The binder covers a surface of the tRNA methyltransferase TrmO that is built mostly from loops, with a short stretch of helix at one side. Exposed aromatic and aliphatic side chains lie there among charged groups and accessible backbone. The binder is a helical miniprotein of 82 residues. Structures and reported effects on binding all come from computation, and none has been measured.

Target sequence: MIELNKIEMYPIGIIHSPYKSQSDVPIQSVFREKVDASIEVYKKYEKGLKDLEDFSHAFILTHLHKSNKEPMLSRPYLEDIDHGVFSIRTPHRPNHIGLTIIKIDSIVDNIIHIKGVDMIDDTPVLDIKPYISYFDCRENTRSGWVEKHFINGNIPKRAIKK

Starting binder: SLLSERLRARARAEGREIFEEFVPDPTMQAAGMVALSNLLRRLRDEEDLDFFLWEMRELGYSPEVLGGLSELIKEFMEEARS

This is the structural model for those sequences.
Amino acid sequence: MIELNKIEMYPIGIIHSPYKSQSDVPIQSVFREKVDASIEVYKKYEKGLKDLEDFSHAFILTHLHKSNKEPMLSRPYLEDIDHGVFSIRTPHRPNHIGLTIIKIDSIVDNIIHIKGVDMIDDTPVLDIKPYISYFDCRENTRSGWVEKHFINGNIPKRAIKK
Amino acid sequence: SLLSERLRARARAEGREIFEEFVPDPTMQAAGMVALSNLLRRLRDEEDLDFFLWEMRELGYSPEVLGGLSELIKEFMEEARS
Repeated sequence: MIELNKIEMYPIGIIHSPYKSQSDVPIQSVFREKVDASIEVYKKYEKGLKDLEDFSHAFILTHLHKSNKEPMLSRPYLEDIDHGVFSIRTPHRPNHIGLTIIKIDSIVDNIIHIKGVDMIDDTPVLDIKPYISYFDCRENTRSGWVEKHFINGNIPKRAIKK
Repeated sequence: SLLSERLRARARAEGREIFEEFVPDPTMQAAGMVALSNLLRRLRDEEDLDFFLWEMRELGYSPEVLGGLSELIKEFMEEARS
């Protein structure tokens, strides 16, 4: 009965970028220029892009295909103790799903052009959803173990990122 | 860790220069130095470096920072192995 509990997913597109891994030194010409990247949405799904250009930002769900580990506890480099995998955005997790918000530069046919991206080349895209600030913004939140590294209430004003 | 204490001290000093050059927010500089120090104590191989850089990207550090740290750490790993 193992297959009855499996969910099958398939990519709807793929990331094009100059970065082959997080540790790769960018090609010098890429490093000295603002790097443009793109999401190629496969032709089968192109019609789904209708009106997406009217949104400035989108959520991108990816498969972090280079990870094959899924520990339930891991230790972020900001921390001296382990945290549960669902309290961390590590690629070493069940299903290896990545979540990123991107800024859409333009959409031409089946290609979404984005700027300032740091996504790894050849990363499969699983889904795209518009970012909608009226629904997605939250105020008065708590950010768990992250907060002590970025204390907002007592941080000098120049330390607060604008 | 692959790096001796001497190499880790040098790597921290050079990493601080990268944060000071490319990260205007002092809180982000301090957080980056915490993460870097922990990487240097835990560093064994390129997989650790890749994971560290992935976490820094998730925290919002720029490609310039990530590229600079990548080059820096690779140089120290090479020195430690020679």

At the start, the binder's second and third helices surround target Y77. The second also reaches target L78 and F150, the third lies against the target's R89–H92 loop, and the third and fourth meet target S23. Each step changes the binder and is compared with the baseline, the best design so far.

The first step, E47→K/D50→E/L53→G, is expected to give a weaker binder. Reversing the charge at 47 removes a salt bridge to target K69. The longer glutamate at 50 rests against target S21 and loses the aspartate's hydrogen bonds to S23, while glycine gives up most of the leucine's contact with target Q22 and S23. Any of these losses could contribute.

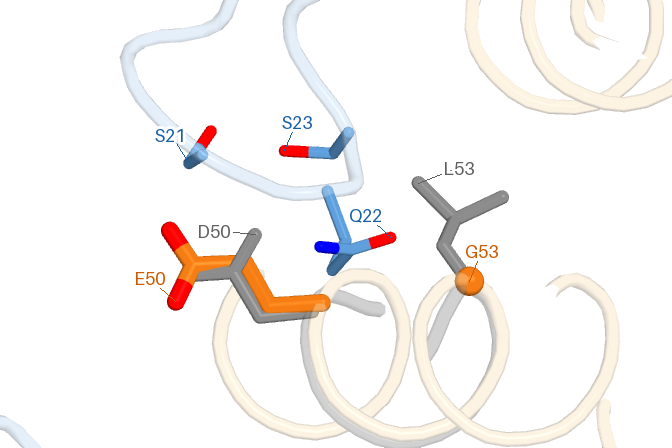
D50→E and L53→G near target S21, Q22 and S23, with old side chains in gray, new ones in orange and target residues in blue. Each close-up shows one of several predicted models, with close polar atoms joined by dashes; the text counts only contacts that most of the models share.

With R41→L/E55→M/R57→K, the design ranks far lower, and the calculation cannot place it reliably on the target. In the baseline, binder R41 only grazes target D80, and R57 lies against target D118. Binder E55 fits against target P76 and Y77 and hydrogen-bonds to the Y77 backbone. Methionine lacks the carboxylate suited to that bond, which makes it a plausible but unproven cause.

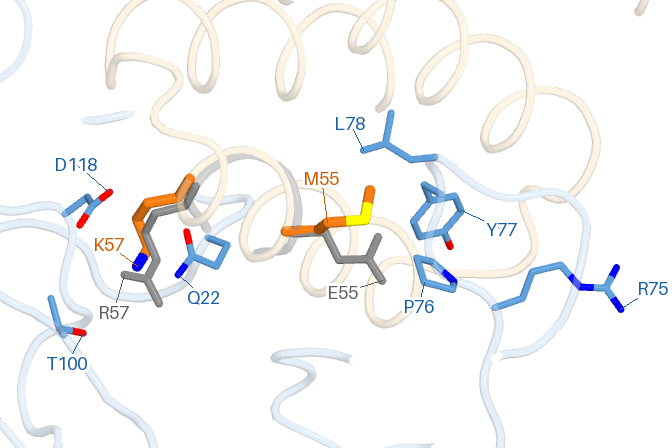
E55→M and R57→K, laid onto the earlier design's pose, with target Q22, P76, Y77 and D118.

T27→S leaves the modelled interaction about the same. Both side chains touch target F150, so threonine's extra methyl group seems dispensable. The starting design remains the baseline.

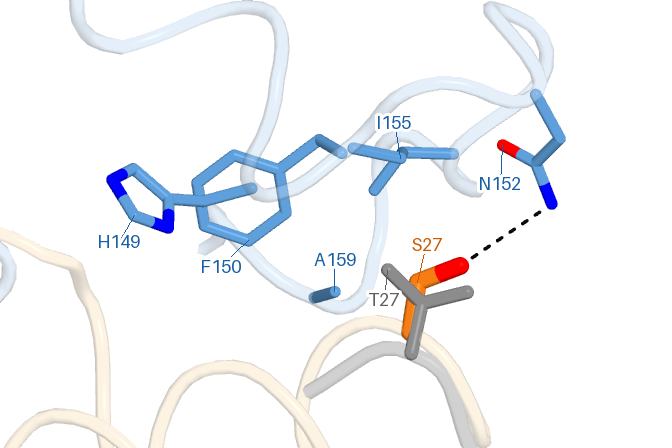
T27→S beside target H149 and F150.

R42→S/F51→Y/E64→L is disfavored by the calculation. Binder R42 hydrogen-bonds to the backbone of target R75 and E79 and forms a salt bridge with D80, whereas serine scarcely reaches that loop. Tyrosine at 51 keeps the phenylalanine's neighbors, target Y77, T90, P91 and H92, and leucine at 64 gains contact with target V30 and F31. The lost arginine bonds are the most evident cost.

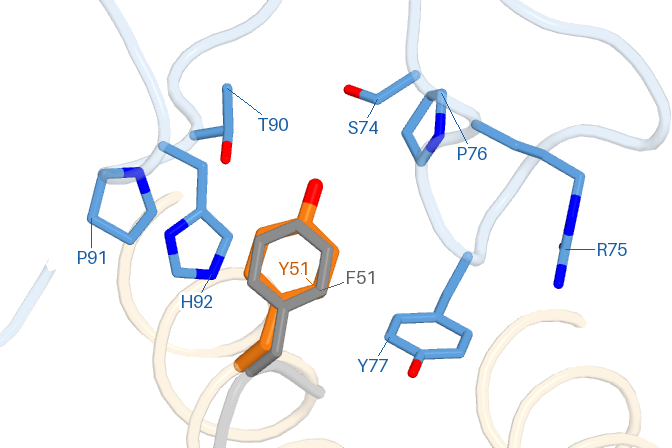
F51→Y among target Y77, T90, P91 and H92.

The modelled interaction also gets weaker with R42→M/L49→D/K74→V. Methionine preserves contact with target R75 and Y77 but makes none of the arginine's polar bonds. Positions 49 and 74 both leave target S23, and the valine meets target P26 instead. The binder shifts, and a salt bridge to target K69 passes from its E47 to its D48. With so much rearranged, no single cause can be assigned.

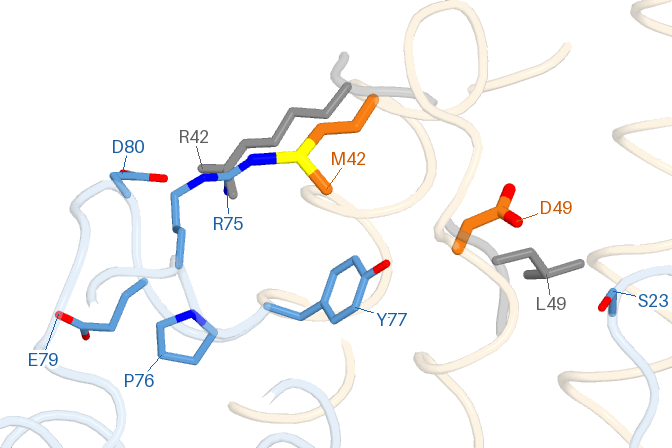
R42→M and L49→D with target S23, R75, Y77, E79 and D80.

F51→D is expected to make a much stronger binder. The phenyl ring lay among target Y77, T90, P91 and H92, while the smaller aspartate touches H92 and hydrogen-bonds to it. Nearby, binder W54 trades its packing against target R89 and T90 for a hydrogen bond to the R89 backbone. A carboxylate is a natural partner for a histidine N–H, and this site apparently values a compact polar group above broad aromatic contact. The variant becomes the baseline.

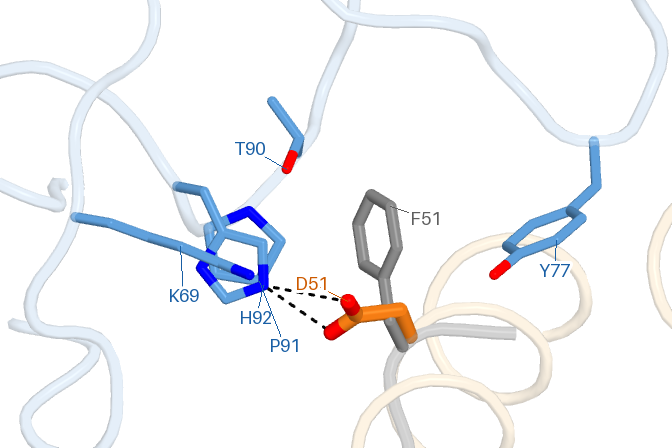
F51→D with target K69, Y77, T90, P91 and H92.

A35→D/F52→G/E55→F ranks far lower and yields no dependable model of the complex. All three original residues touch target Y77. The changes put a charge beside its ring, remove an aromatic neighbor and replace the glutamate that bonds to its backbone. Glycine may also loosen the helix. The result suggests that the cradle around this tyrosine matters, without showing which part matters most.

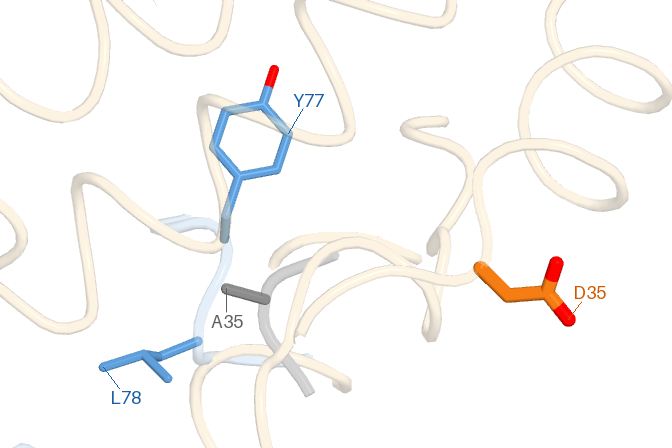
A35→D, laid onto the earlier design's pose, beside target Y77 and L78.

On its own, R57→Q makes the modelled interaction weaker. In this baseline the arginine only brushes target Q22, V117 and D118, whereas glutamine sits against D118 and hydrogen-bonds to its backbone. These contacts do not explain the decline, though losing a positive charge near an aspartate might.

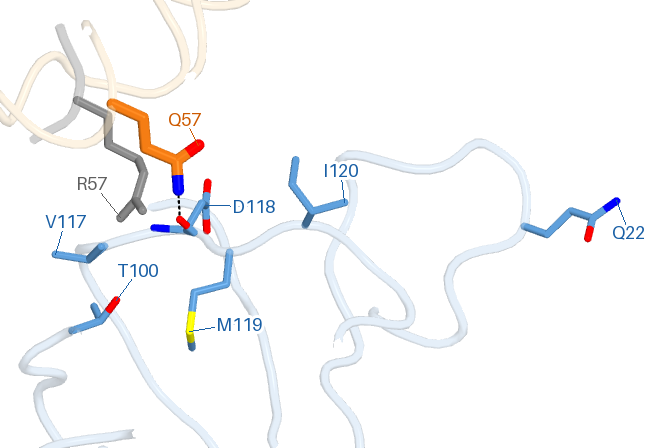
R57→Q with target Q22, V117 and D118.

G67→W ranks about level with the baseline and is not kept. Where glycine hardly met target V25 and I27, tryptophan lies against V25 and V30. Binder R57 gains a hydrogen bond to target Q22, and binder E71 loses contact with target I27. There is room for a large ring here, but filling it brings no net predicted benefit.

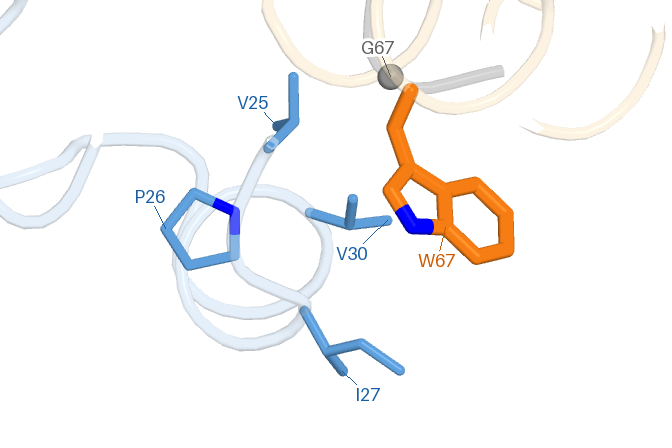
G67→W beside target V25, I27 and V30.

The calculation disfavors A31→S/R42→E/P63→E, even though each new side chain makes a polar contact. Serine exchanges the alanine's contact with target F150 for a hydrogen bond to H149. Glutamate at 42 forms a salt bridge with target R75 but loses the arginine's bonds to the loop backbone. Glutamate at 63 bonds to target Y19 while sitting near the like charge of D118, which the proline had touched. The binder shifts, and its V34 and N38 lose their packing against target L78 and Y77. The new bonds apparently do not repay these costs.

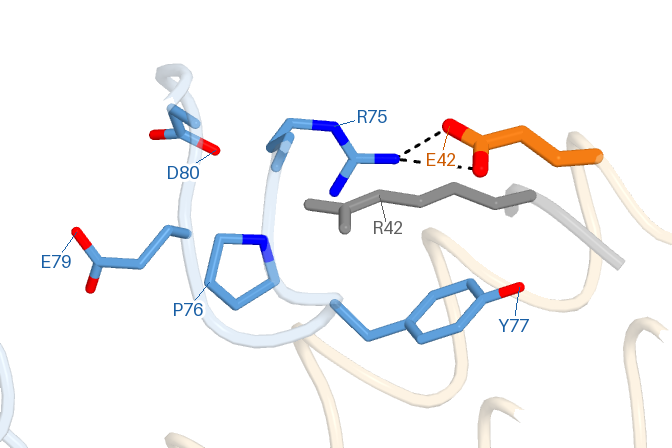
R42→E with target R75, P76, Y77, E79 and D80.

A30→L/R42→I/K74→N is expected to be a much weaker binder. Position 30 has no stable contact with the target before or after. Isoleucine at 42 touches target Y77 but offers no side-chain hydrogen bonds, and asparagine at 74 loses the lysine's bond to the target S23 backbone. The binder again moves, plausibly because polar attachments to two separate loops disappear together.

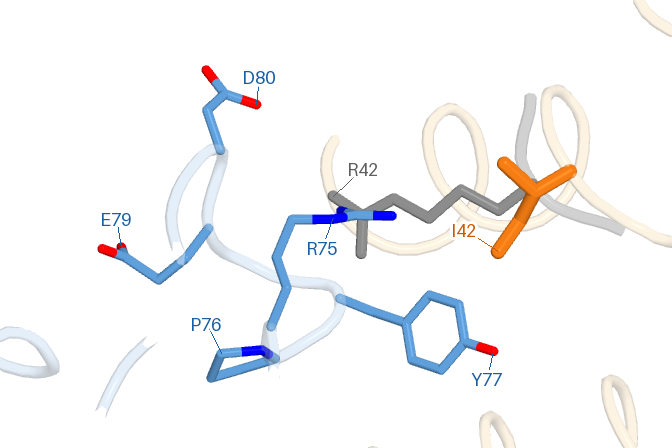
R42→I with target R75, P76, Y77, E79 and D80.

With L40→V/R44→E/D51→F, the modelled interaction gets much weaker. Positions 40 and 44 make no lasting target contact in either form. Phenylalanine returns to its old neighbors, and the hydrogen bonds from binder D51 to target H92 and from binder W54 to the target R89 backbone vanish. This mirrors the isolated F51→D step and points to position 51, although the other changes could act indirectly.

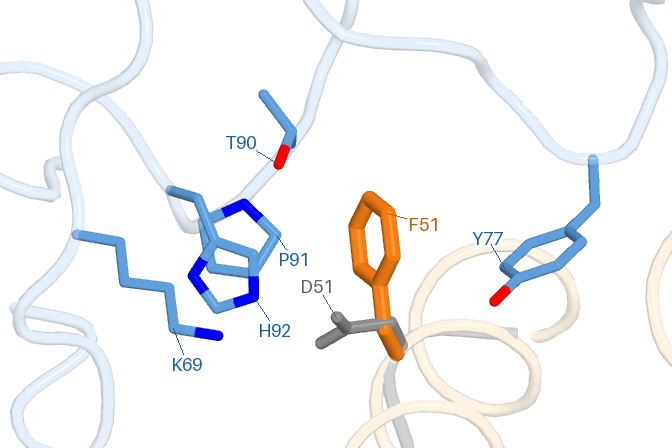
D51→F among target Y77, T90, P91 and H92.

W54→Y leaves the ranking essentially unchanged, and the baseline keeps tryptophan. Tyrosine retains contact with target L64 and P91 and adds T90, while losing Q22 and the bond to the R89 backbone. Either ring seems adequate, which suggests that this bond is not the main reason aspartate is favored at 51.

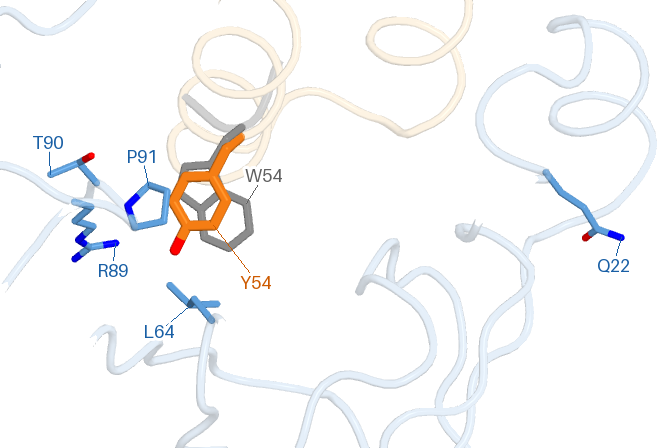
W54→Y with target Q22, L64, R89, T90 and P91.

A35→M/D50→N/S70→I ranks higher and becomes the baseline. Methionine extends the alanine's contact with target Y77 to L78. Asparagine leaves a hydrogen bond with target S23 to rest against Q22, and isoleucine gives up serine's bond to the S23 backbone while covering S23 and V25. Binder R57 now hydrogen-bonds to the side chain and backbone of target Q22, although the bond from binder W54 to target R89 is lost. Fuller nonpolar packing is a reasonable explanation, but no one change can take the credit.

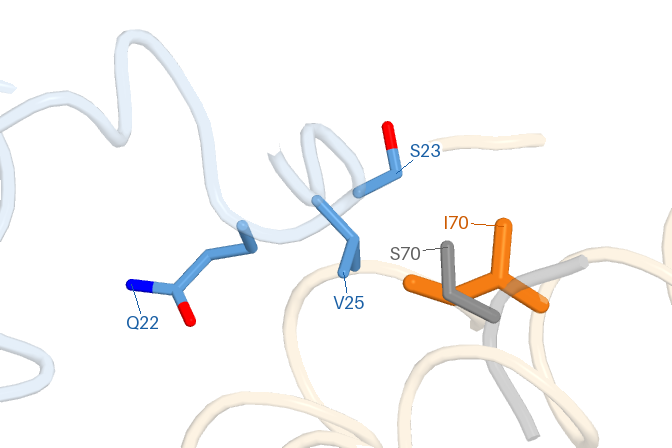
S70→I beside target Q22, S23 and V25.

R42→S, here made alone, is expected to give a weaker binder. The short serine only skims target R75 and Y77, and the hydrogen bonds to the R75 and E79 backbone are gone. Arginine's reach and its ability to donate to backbone carbonyls seem to outweigh its closeness to the positive R75. That reading fits the declines in designs carrying methionine, glutamate or isoleucine here.

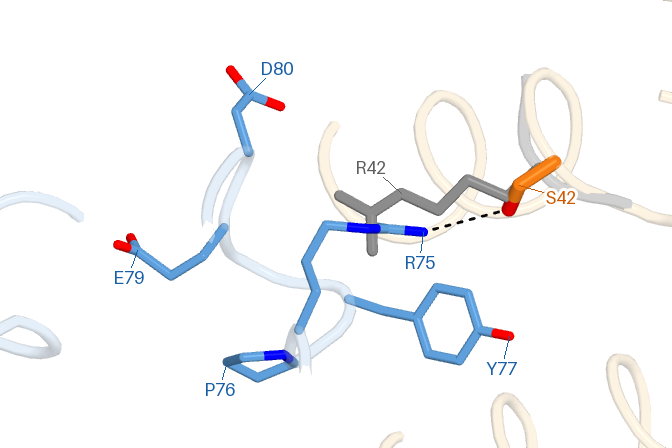
R42→S with target R75, P76, Y77, E79 and D80.

K74→L has little effect on the modelled interaction and is not carried forward. The lysine only grazes target S23 in this baseline, and leucine has equally faint contact with target Q28. As the binder shifts, its R57 gains a salt bridge with target D118 and its L59 meets target F150, while its N50 and L53 part from target Q22. The gains and losses appear to balance.

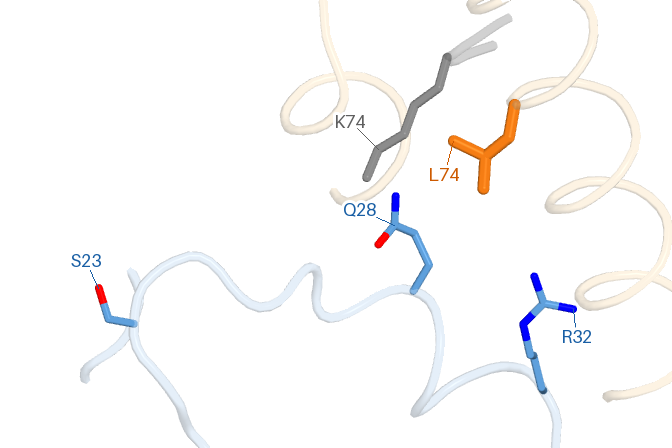
K74→L with target S23, Q28 and R32.

The best design overall carries F51→D together with A35→M/D50→N/S70→I. It ranks far above the start, and its interface is predicted with confidence.

Final binder: SLLSERLRARARAEGREIFEEFVPDPTMQAAGMVMLSNLLRRLRDEEDLNDFLWEMRELGYSPEVLGGLIELIKEFMEEARS

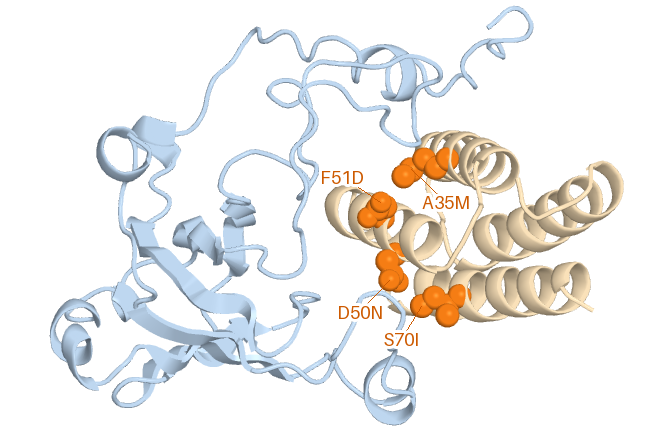
The final complex, with the target in pale blue, the binder in pale orange and the side chains that differ from the start as orange spheres.

Against this target, the predictions favor a close-fitting cradle for Y77 and L78, supported by specific polar partners. Binder V34, M35, L39, F52 and L59 supply the nonpolar lining, and N38 and E55 bond to the target Y77 backbone. The clearest preferences, each tested alone, are for aspartate at binder position 51 facing target H92, arginine at 42 reaching the backbone of target R75 and E79, and arginine at 57 near target Q22 and D118. Methionine at 35, asparagine at 50 and isoleucine at 70, beside target V25, are favored as a group. Position 54 accepts tryptophan or tyrosine against target L64 and P91, and positions 27, 67 and 74 each tolerate the substitution tried alone there. The predictions argue against returning a bulky ring to 51, replacing either key arginine, or disrupting the residues around target Y77, where both designs that lack binder E55 cannot be placed reliably.